Binding this target means satisfying two unlike surfaces at once. One is a largely nonpolar helical face that rewards buried carbon-rich side chains. The other is a strand with neighbouring loops, where exposed backbone groups need hydrogen-bonding partners. Charged residues lie around both, so a misplaced charge could be costly. The target is a protein adenylyltransferase from Candidatus Saccharibacteria, and the binder is a 64-residue minibinder. All structures and all effects on binding described here were computed by a prediction model; none was measured in a laboratory.

Target sequence: MHNRLGITTANELARAEKATAATMTTAILENVEPNSWKPSLLRDLHYKLFGQIYSWTGECRTAEIGKGTSHSAAAEHVTTQVETVLDALEQERQHWNPRTTAVLDRLAHYYSELNAIHPFREGNGRTIRLFLSLLTNHYGWWLDWTAMTAEENV

Starting binder sequence: MKLPIRLIRRDKESGKVVVIDGVVDPDTGESEIISEKNDPPEEVKKLLLKFLKLAHAAFLEENQ

Predicted complex (target, then binder):
Amino acid sequence: MHNRLGITTANELARAEKATAATMTTAILENVEPNSWKPSLLRDLHYKLFGQIYSWTGECRTAEIGKGTSHSAAAEHVTTQVETVLDALEQERQHWNPRTTAVLDRLAHYYSELNAIHPFREGNGRTIRLFLSLLTNHYGWWLDWTAMTAEENV
Amino acid sequence: MKLPIRLIRRDKESGKVVVIDGVVDPDTGESEIISEKNDPPEEVKKLLLKFLKLAHAAFLEENQ
Repeated sequence: MHNRLGITTANELARAEKATAATMTTAILENVEPNSWKPSLLRDLHYKLFGQIYSWTGECRTAEIGKGTSHSAAAEHVTTQVETVLDALEQERQHWNPRTTAVLDRLAHYYSELNAIHPFREGNGRTIRLFLSLLTNHYGWWLDWTAMTAEENV
Repeated sequence: MKLPIRLIRRDKESGKVVVIDGVVDPDTGESEIISEKNDPPEEVKKLLLKFLKLAHAAFLEENQ
């Protein structure tokens, strides 16, 4: 896979990617408080986590590239699916009561939906976990999964 | 090796912080709560176990 660092082995690339993503996750959790939970946030997080490693980050397979002929139908499906799920989230969360455990069950629902969509080529798990952590923190709950992001081969 | 997840409840009114630590075995998918702070409700612990199960499934797909 093409990368900005010239890394040629999968294991070395995976280690560099994991280390960079872990550092950026900590910085984002400390400094970012989103006001909306739209697809652009999900793409921005992907770019922030992986943009130092890959040039294609922050992009679902864009519908604008190769319109009508060569553009992947999967990319068009992904974009629409993400919009549908996150539109539902934005509408639903306006009525959430953070003092109840029901919010956590709805967070689990949206986590499951985003994972099923698989919106990016790579880095879906870490991006979606970070998106979810920011959302849960906004409602007074925090899921800290940074150990999964920071895991290294020993 | 077991993978840790921490769930933290931040009560904006009282400032009290509930903390629950859970783990999942990436090979078996078995999960458990390993520590608790400030008396988390049982239903919150059940929801962390649900998150551990979902995270395990996503971890397996990511690390094929």

In the starting model, the binder's first strand paired with target Trp142 and Asp144 through backbone hydrogen bonds. Its first helix lay against target Leu104, Leu107, Ala108 and Tyr111. The starting design was the first current lead.

## Round 1: Leu7Glu and Glu62Trp

Leu7Glu and Glu62Trp, made together, were predicted to diminish binding severely, so the starting design remained the current lead. Leu7, on the binder's first strand, had packed against target Leu104, Trp141 and Leu143. Glu62, near the end of helix 1, had formed salt bridges with target Arg126 and Arg129. The model could not place the double mutant reliably, so its new contacts are unknown. A charged glutamate probably suits the nonpolar surroundings of position 7 poorly, but the two mutations were not separated.

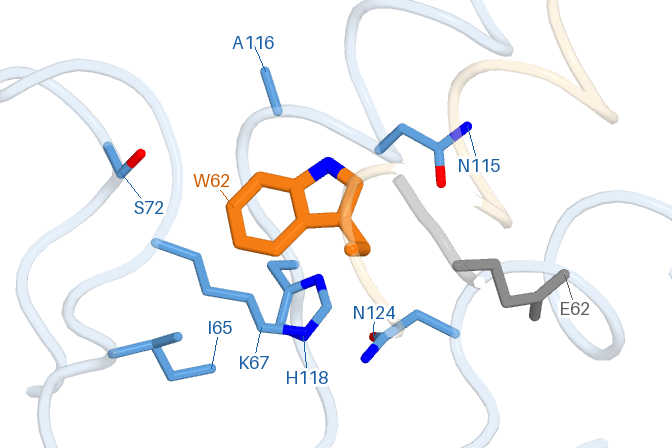
Glu62Trp on the binder, with the old side chain in gray, the new one in orange and target residues including Asn115, His118 and Asn124 in blue. Only one of the repeated predictions is pictured each time, with dashes for its possible hydrogen bonds; the text follows the consensus of the predictions, so the two can differ.

## Round 2: Ile8Ser

Ile8Ser was predicted to boost binding, and it became the current lead. Position 8 lies on the first strand, where the binder's backbone hydrogen-bonds to the backbone of target Trp142. That bond survived the mutation, while the packing of Ile8 on the Trp142 side chain disappeared. The gain therefore came despite a lost contact, which the interface alone does not explain. One inference is that a small, polar side chain suits this position better than a bulky nonpolar one.

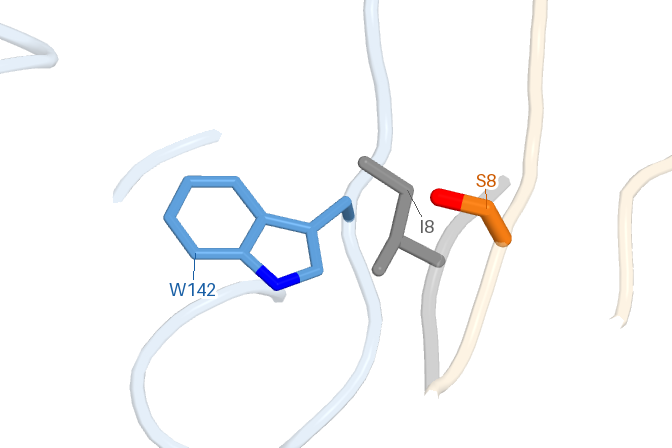
Ile8Ser on the binder, beside target Trp142.

## Round 3: Glu62Lys

Glu62Lys was predicted to diminish binding and was not carried forward. In the current lead, the Glu62 side chain hydrogen-bonded to the backbone of target Gly125. Lys62 lost that bond and came only loosely near target His118, while the whole binder shifted. The reversed charge is a likely contributor, since target Arg126 and Arg129 are close by and would repel a lysine.

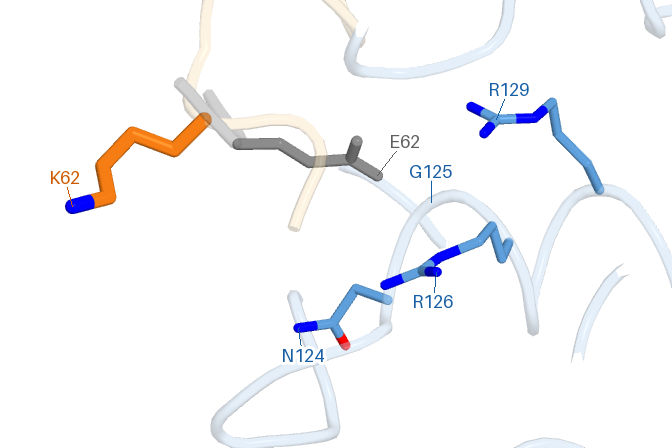
Glu62Lys on the binder, with target Asn124, Gly125, Arg126 and Arg129.

## Round 4: Ser8Ile and Phe51Thr

Ser8Ile and Phe51Thr together left predicted binding about level, and the current lead stayed in place. Ile8 regained its packing on target Trp142 and kept the backbone bond. In the middle of helix 1, Phe51 had packed against target Leu107, Ala108, Leu132 and Leu143. Thr51 kept only Leu107 from that group, but its side chain hydrogen-bonded to the backbone of target Leu104. The binder also shifted, so the level result may hide opposing effects that this pair cannot separate.

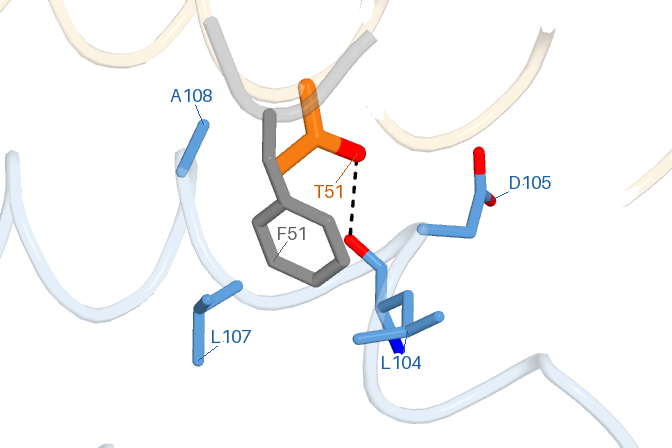
Phe51Thr, with the old binder laid onto the new pose, near target Leu104, Asp105, Leu107 and Ala108.

## Round 5: Leu47His and Ala55Val

With Leu47His and Ala55Val combined, predicted binding was essentially unchanged; the current lead was kept. Both positions are on helix 1. His47 packed on target Leu104 and Asp105, just as Leu47 had. Val55 packed on target Tyr111 and Trp145, which Ala55 had only grazed. The added nonpolar contact brought no visible net benefit, though the pairing leaves each mutation's share unknown.

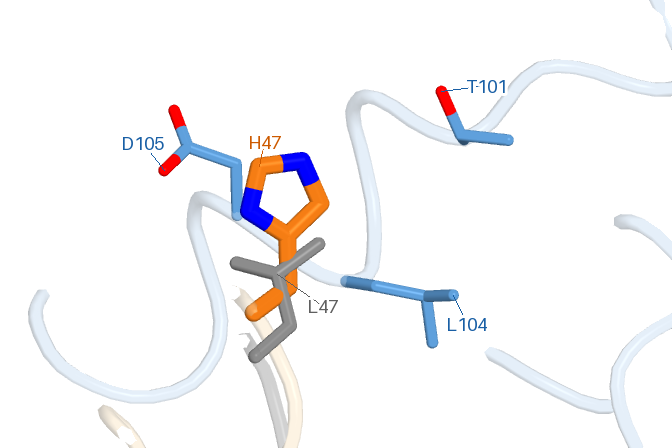
Leu47His on the binder, facing target Thr101, Leu104 and Asp105.

## Round 6: Ile5Pro and Ser8Val

Ile5Pro and Ser8Val, as a pair, were predicted to diminish binding, and neither was retained. Ile5, on the first strand, had packed on target Trp145; Pro5 made only slight contact there and with target Asp144. Val8 preserved the backbone hydrogen bond to Trp142. The weakened nonpolar contact at position 5 may have contributed, but this round cannot divide the loss between the two mutations.

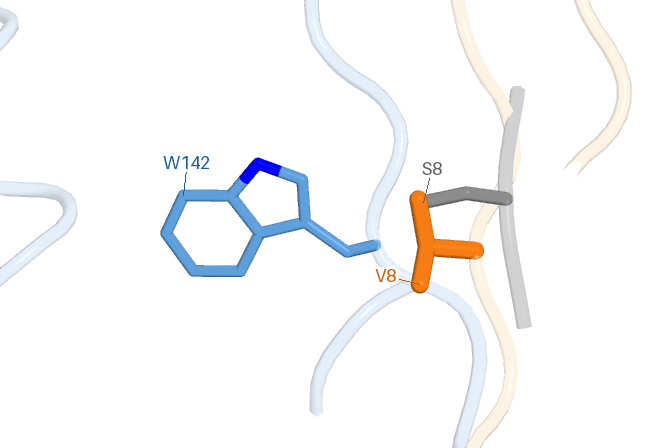
Ser8Val on the binder, beside target Trp142.

## Round 7: Ile34Phe and Glu61Gln

Ile34Phe together with Glu61Gln was predicted to diminish binding, leaving the current lead as before. Ile34, on the binder's third strand, had packed on target Met148, and Phe34 found no lasting contact. Gln61, late in helix 1, gained hydrogen bonds to target His118 and to the backbone of Asn115. Those new polar contacts evidently did not secure a net gain. Losing the nonpolar contact at position 34 may be part of the reason.

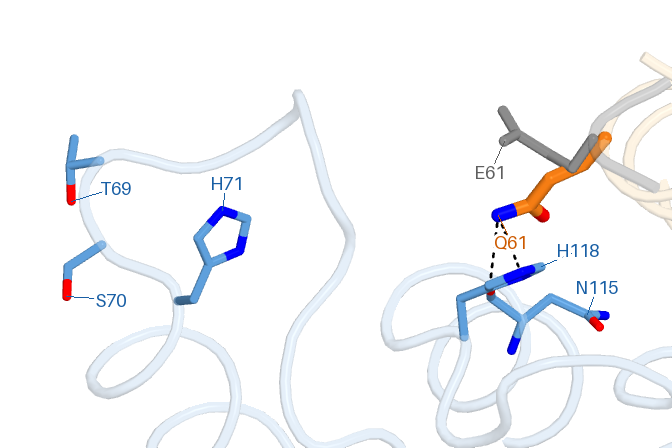
Glu61Gln on the binder, with target Thr69, Ser70, His71, Asn115 and His118.

## Round 8: Glu43Gln

Glu43Gln was predicted to leave binding about where it was, and the current lead did not change. Position 43 is at the start of helix 1, where Glu43 packed on target Thr101. Gln43 hydrogen-bonded to the same threonine. Both side chains are polar and similar in size, which may be why the exchange made so little difference.

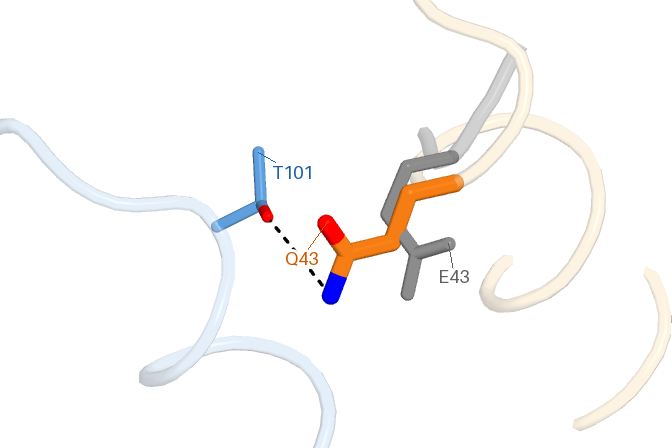
Glu43Gln on the binder, next to target Thr101.

## Round 9: Leu7Lys and Leu54Val

Leu7Lys and Leu54Val were jointly predicted to diminish binding by a large margin, so the current lead was retained. Leu7 had packed on target Leu104, Trp141 and Leu143, and Leu54, on helix 1, on target Ala108, Tyr111 and Ser112. No dependable placement emerged for the variant. A positive charge at position 7 is probably as awkward there as a negative one, although Leu54Val could also have contributed.

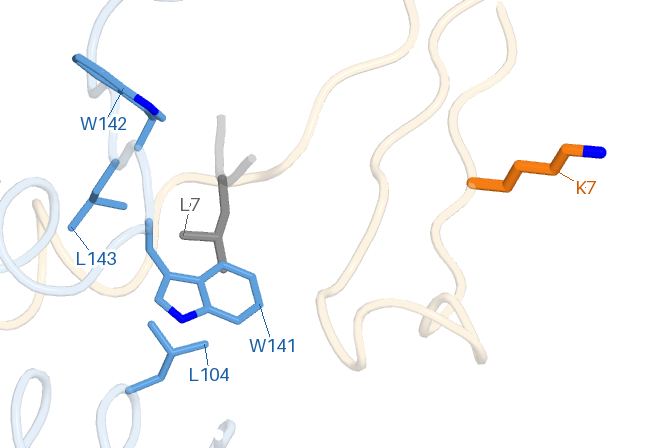
Leu7Lys, with the variant laid onto the earlier design's pose, near target Leu104, Trp141, Trp142 and Leu143.

## Round 10: Lys12Glu and Leu47Ile

Lys12Glu and Leu47Ile together were predicted to boost binding, and both entered the current lead. Position 12, in a loop, had no lasting target contact with either residue. Ile47 still packed on target Leu104 but no longer on Asp105. These contacts do not explain the improvement, and neither mutation can be credited on its own.

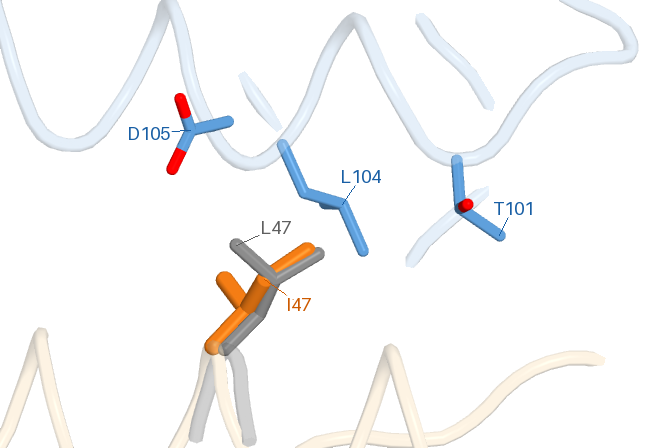
Leu47Ile on the binder, facing target Thr101, Leu104 and Asp105.

## Round 11: Ser8Val

Ser8Val, now tested alone, was predicted to diminish binding, and Ser8 stayed in the current lead. The backbone hydrogen bond to target Trp142 was again preserved, and binder Ala55 even gained packing on target Trp145. The contacts thus give no direct cause. The result does fit the inference that position 8 favors a small polar side chain over a nonpolar one.

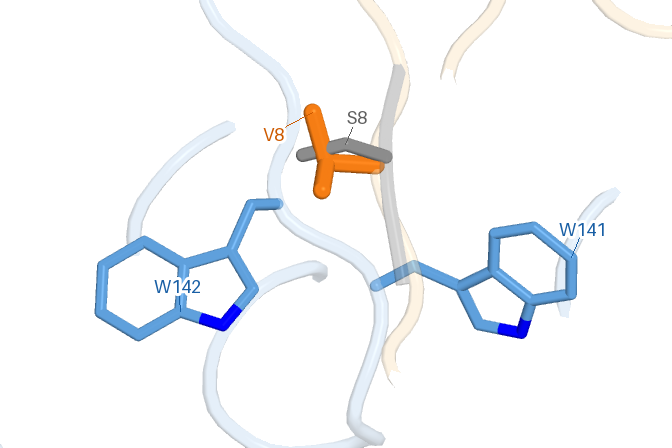
Ser8Val on the binder, with target Trp141 and Trp142.

## Round 12: Gln64Glu

Gln64Glu was predicted to have next to no effect on binding, and the current lead was unchanged. This is the binder's last residue, in a loose terminal stretch. Neither glutamine nor glutamate held a lasting contact with the target, which probably accounts for the indifference.

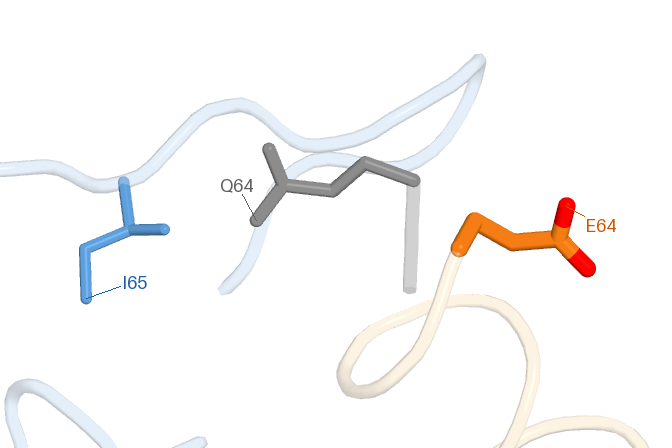
Gln64Glu on the binder, with target Ile65.

## Round 13: Ala55Arg

Ala55Arg was predicted to boost binding greatly, and it joined the current lead. Ala55, on helix 1, had only brushed target Tyr111 and Trp145. The Arg55 side chain packed on Trp145 and hydrogen-bonded to its backbone. It also sat near target Arg129, a like charge that is normally unfavorable. The new packing and hydrogen bond plausibly outweighed that cost.

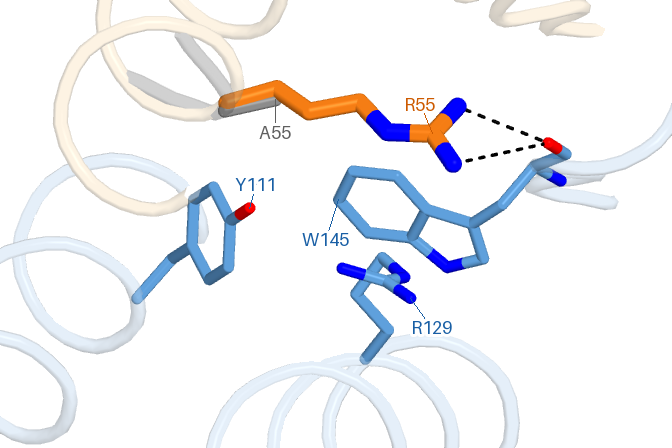
Ala55Arg on the binder, with target Tyr111, Arg129 and Trp145.

## Round 14: Arg55Ser

Arg55Ser was predicted to diminish binding, so Arg55 was kept. Ser55 merely skimmed target Tyr111 and Trp145, losing both the packing and the hydrogen bond. Binder Glu62 gained a salt bridge with target Arg129, but this did not offset the loss. Serine is polar yet short, and probably cannot replace arginine's reach.

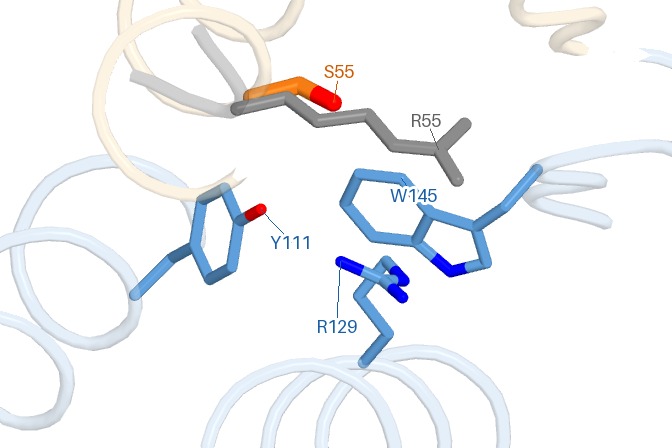
Arg55Ser on the binder, with target Tyr111, Arg129 and Trp145.

## Round 15: Arg55Met

Arg55Met was also predicted to diminish binding, and the current lead stood. Met55 still packed on target Trp145 but could not hydrogen-bond to its backbone. It also removed the like charge near Arg129, without net benefit. Packing alone therefore seems insufficient here, and arginine's polar end appears to matter.

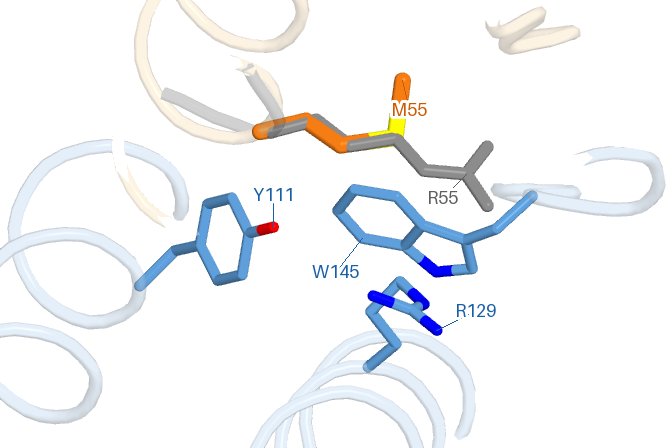
Arg55Met on the binder, with target Tyr111, Arg129 and Trp145.

## Round 16: Ser8Ile

Ser8Ile was predicted to diminish binding drastically and was not adopted. Ile8 packed on target Trp142 and kept the backbone bond, yet the binder shifted. Val44, on helix 1, lost its packing on target Thr101, Leu104 and Trp141. The bulkier nonpolar residue may be poorly accommodated in this lead, with the lost helix contacts adding to the penalty.

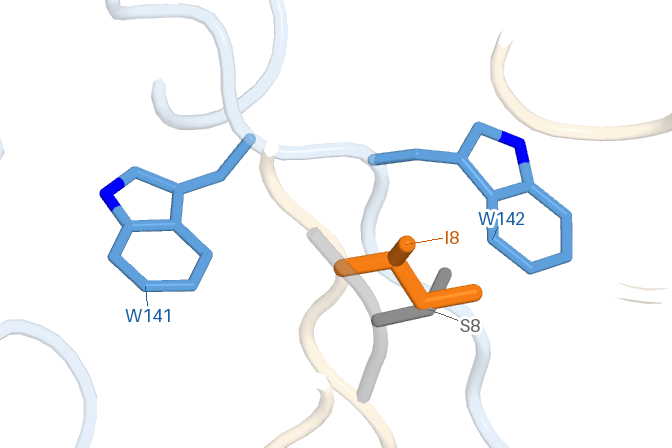
Ser8Ile on the binder, with target Trp141 and Trp142.

## Final design

The best design overall was the lead from Round 13, carrying Ile8Ser, Lys12Glu, Leu47Ile and Ala55Arg. It was predicted to bind far better than the starting design.

Final binder sequence: MKLPIRLSRRDEESGKVVVIDGVVDPDTGESEIISEKNDPPEEVKKILLKFLKLRHAAFLEENQ

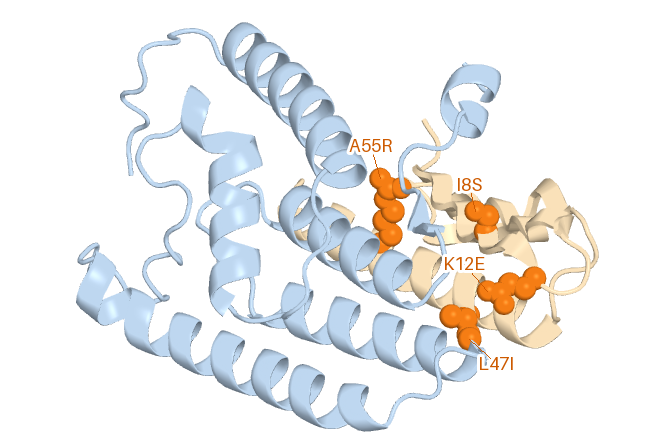
The whole final complex, with the target in pale blue, the binder in pale orange and the side chains that differ from the start as orange spheres.

## What this target wants from a binder

The predictions favor a first strand that pairs with target Trp142 and Asp144 through its backbone. At position 8, they favor serine over valine or isoleucine; isoleucine broke even only alongside Phe51Thr. Extra packing on Trp142 was no guide to success.

Position 7 appears to need a nonpolar side chain facing target Leu143. Both charged replacements did badly, though each came with a second mutation. Nonpolar residues at 5, 44, 51 and 54 also line the modelled interface, but their individual importance was not isolated. Position 47 accepted histidine or isoleucine in paired tests.

Position 55 carries the clearest lesson: a long side chain that both packs on target Trp145 and hydrogen-bonds to its backbone is favored. Serine and methionine each fell short of arginine. At position 62, near target Gly125 and Arg129, an acidic residue is favored and lysine is best avoided. Positions 43 and 64 tolerated the conservative changes tried, so they offer little predicted leverage.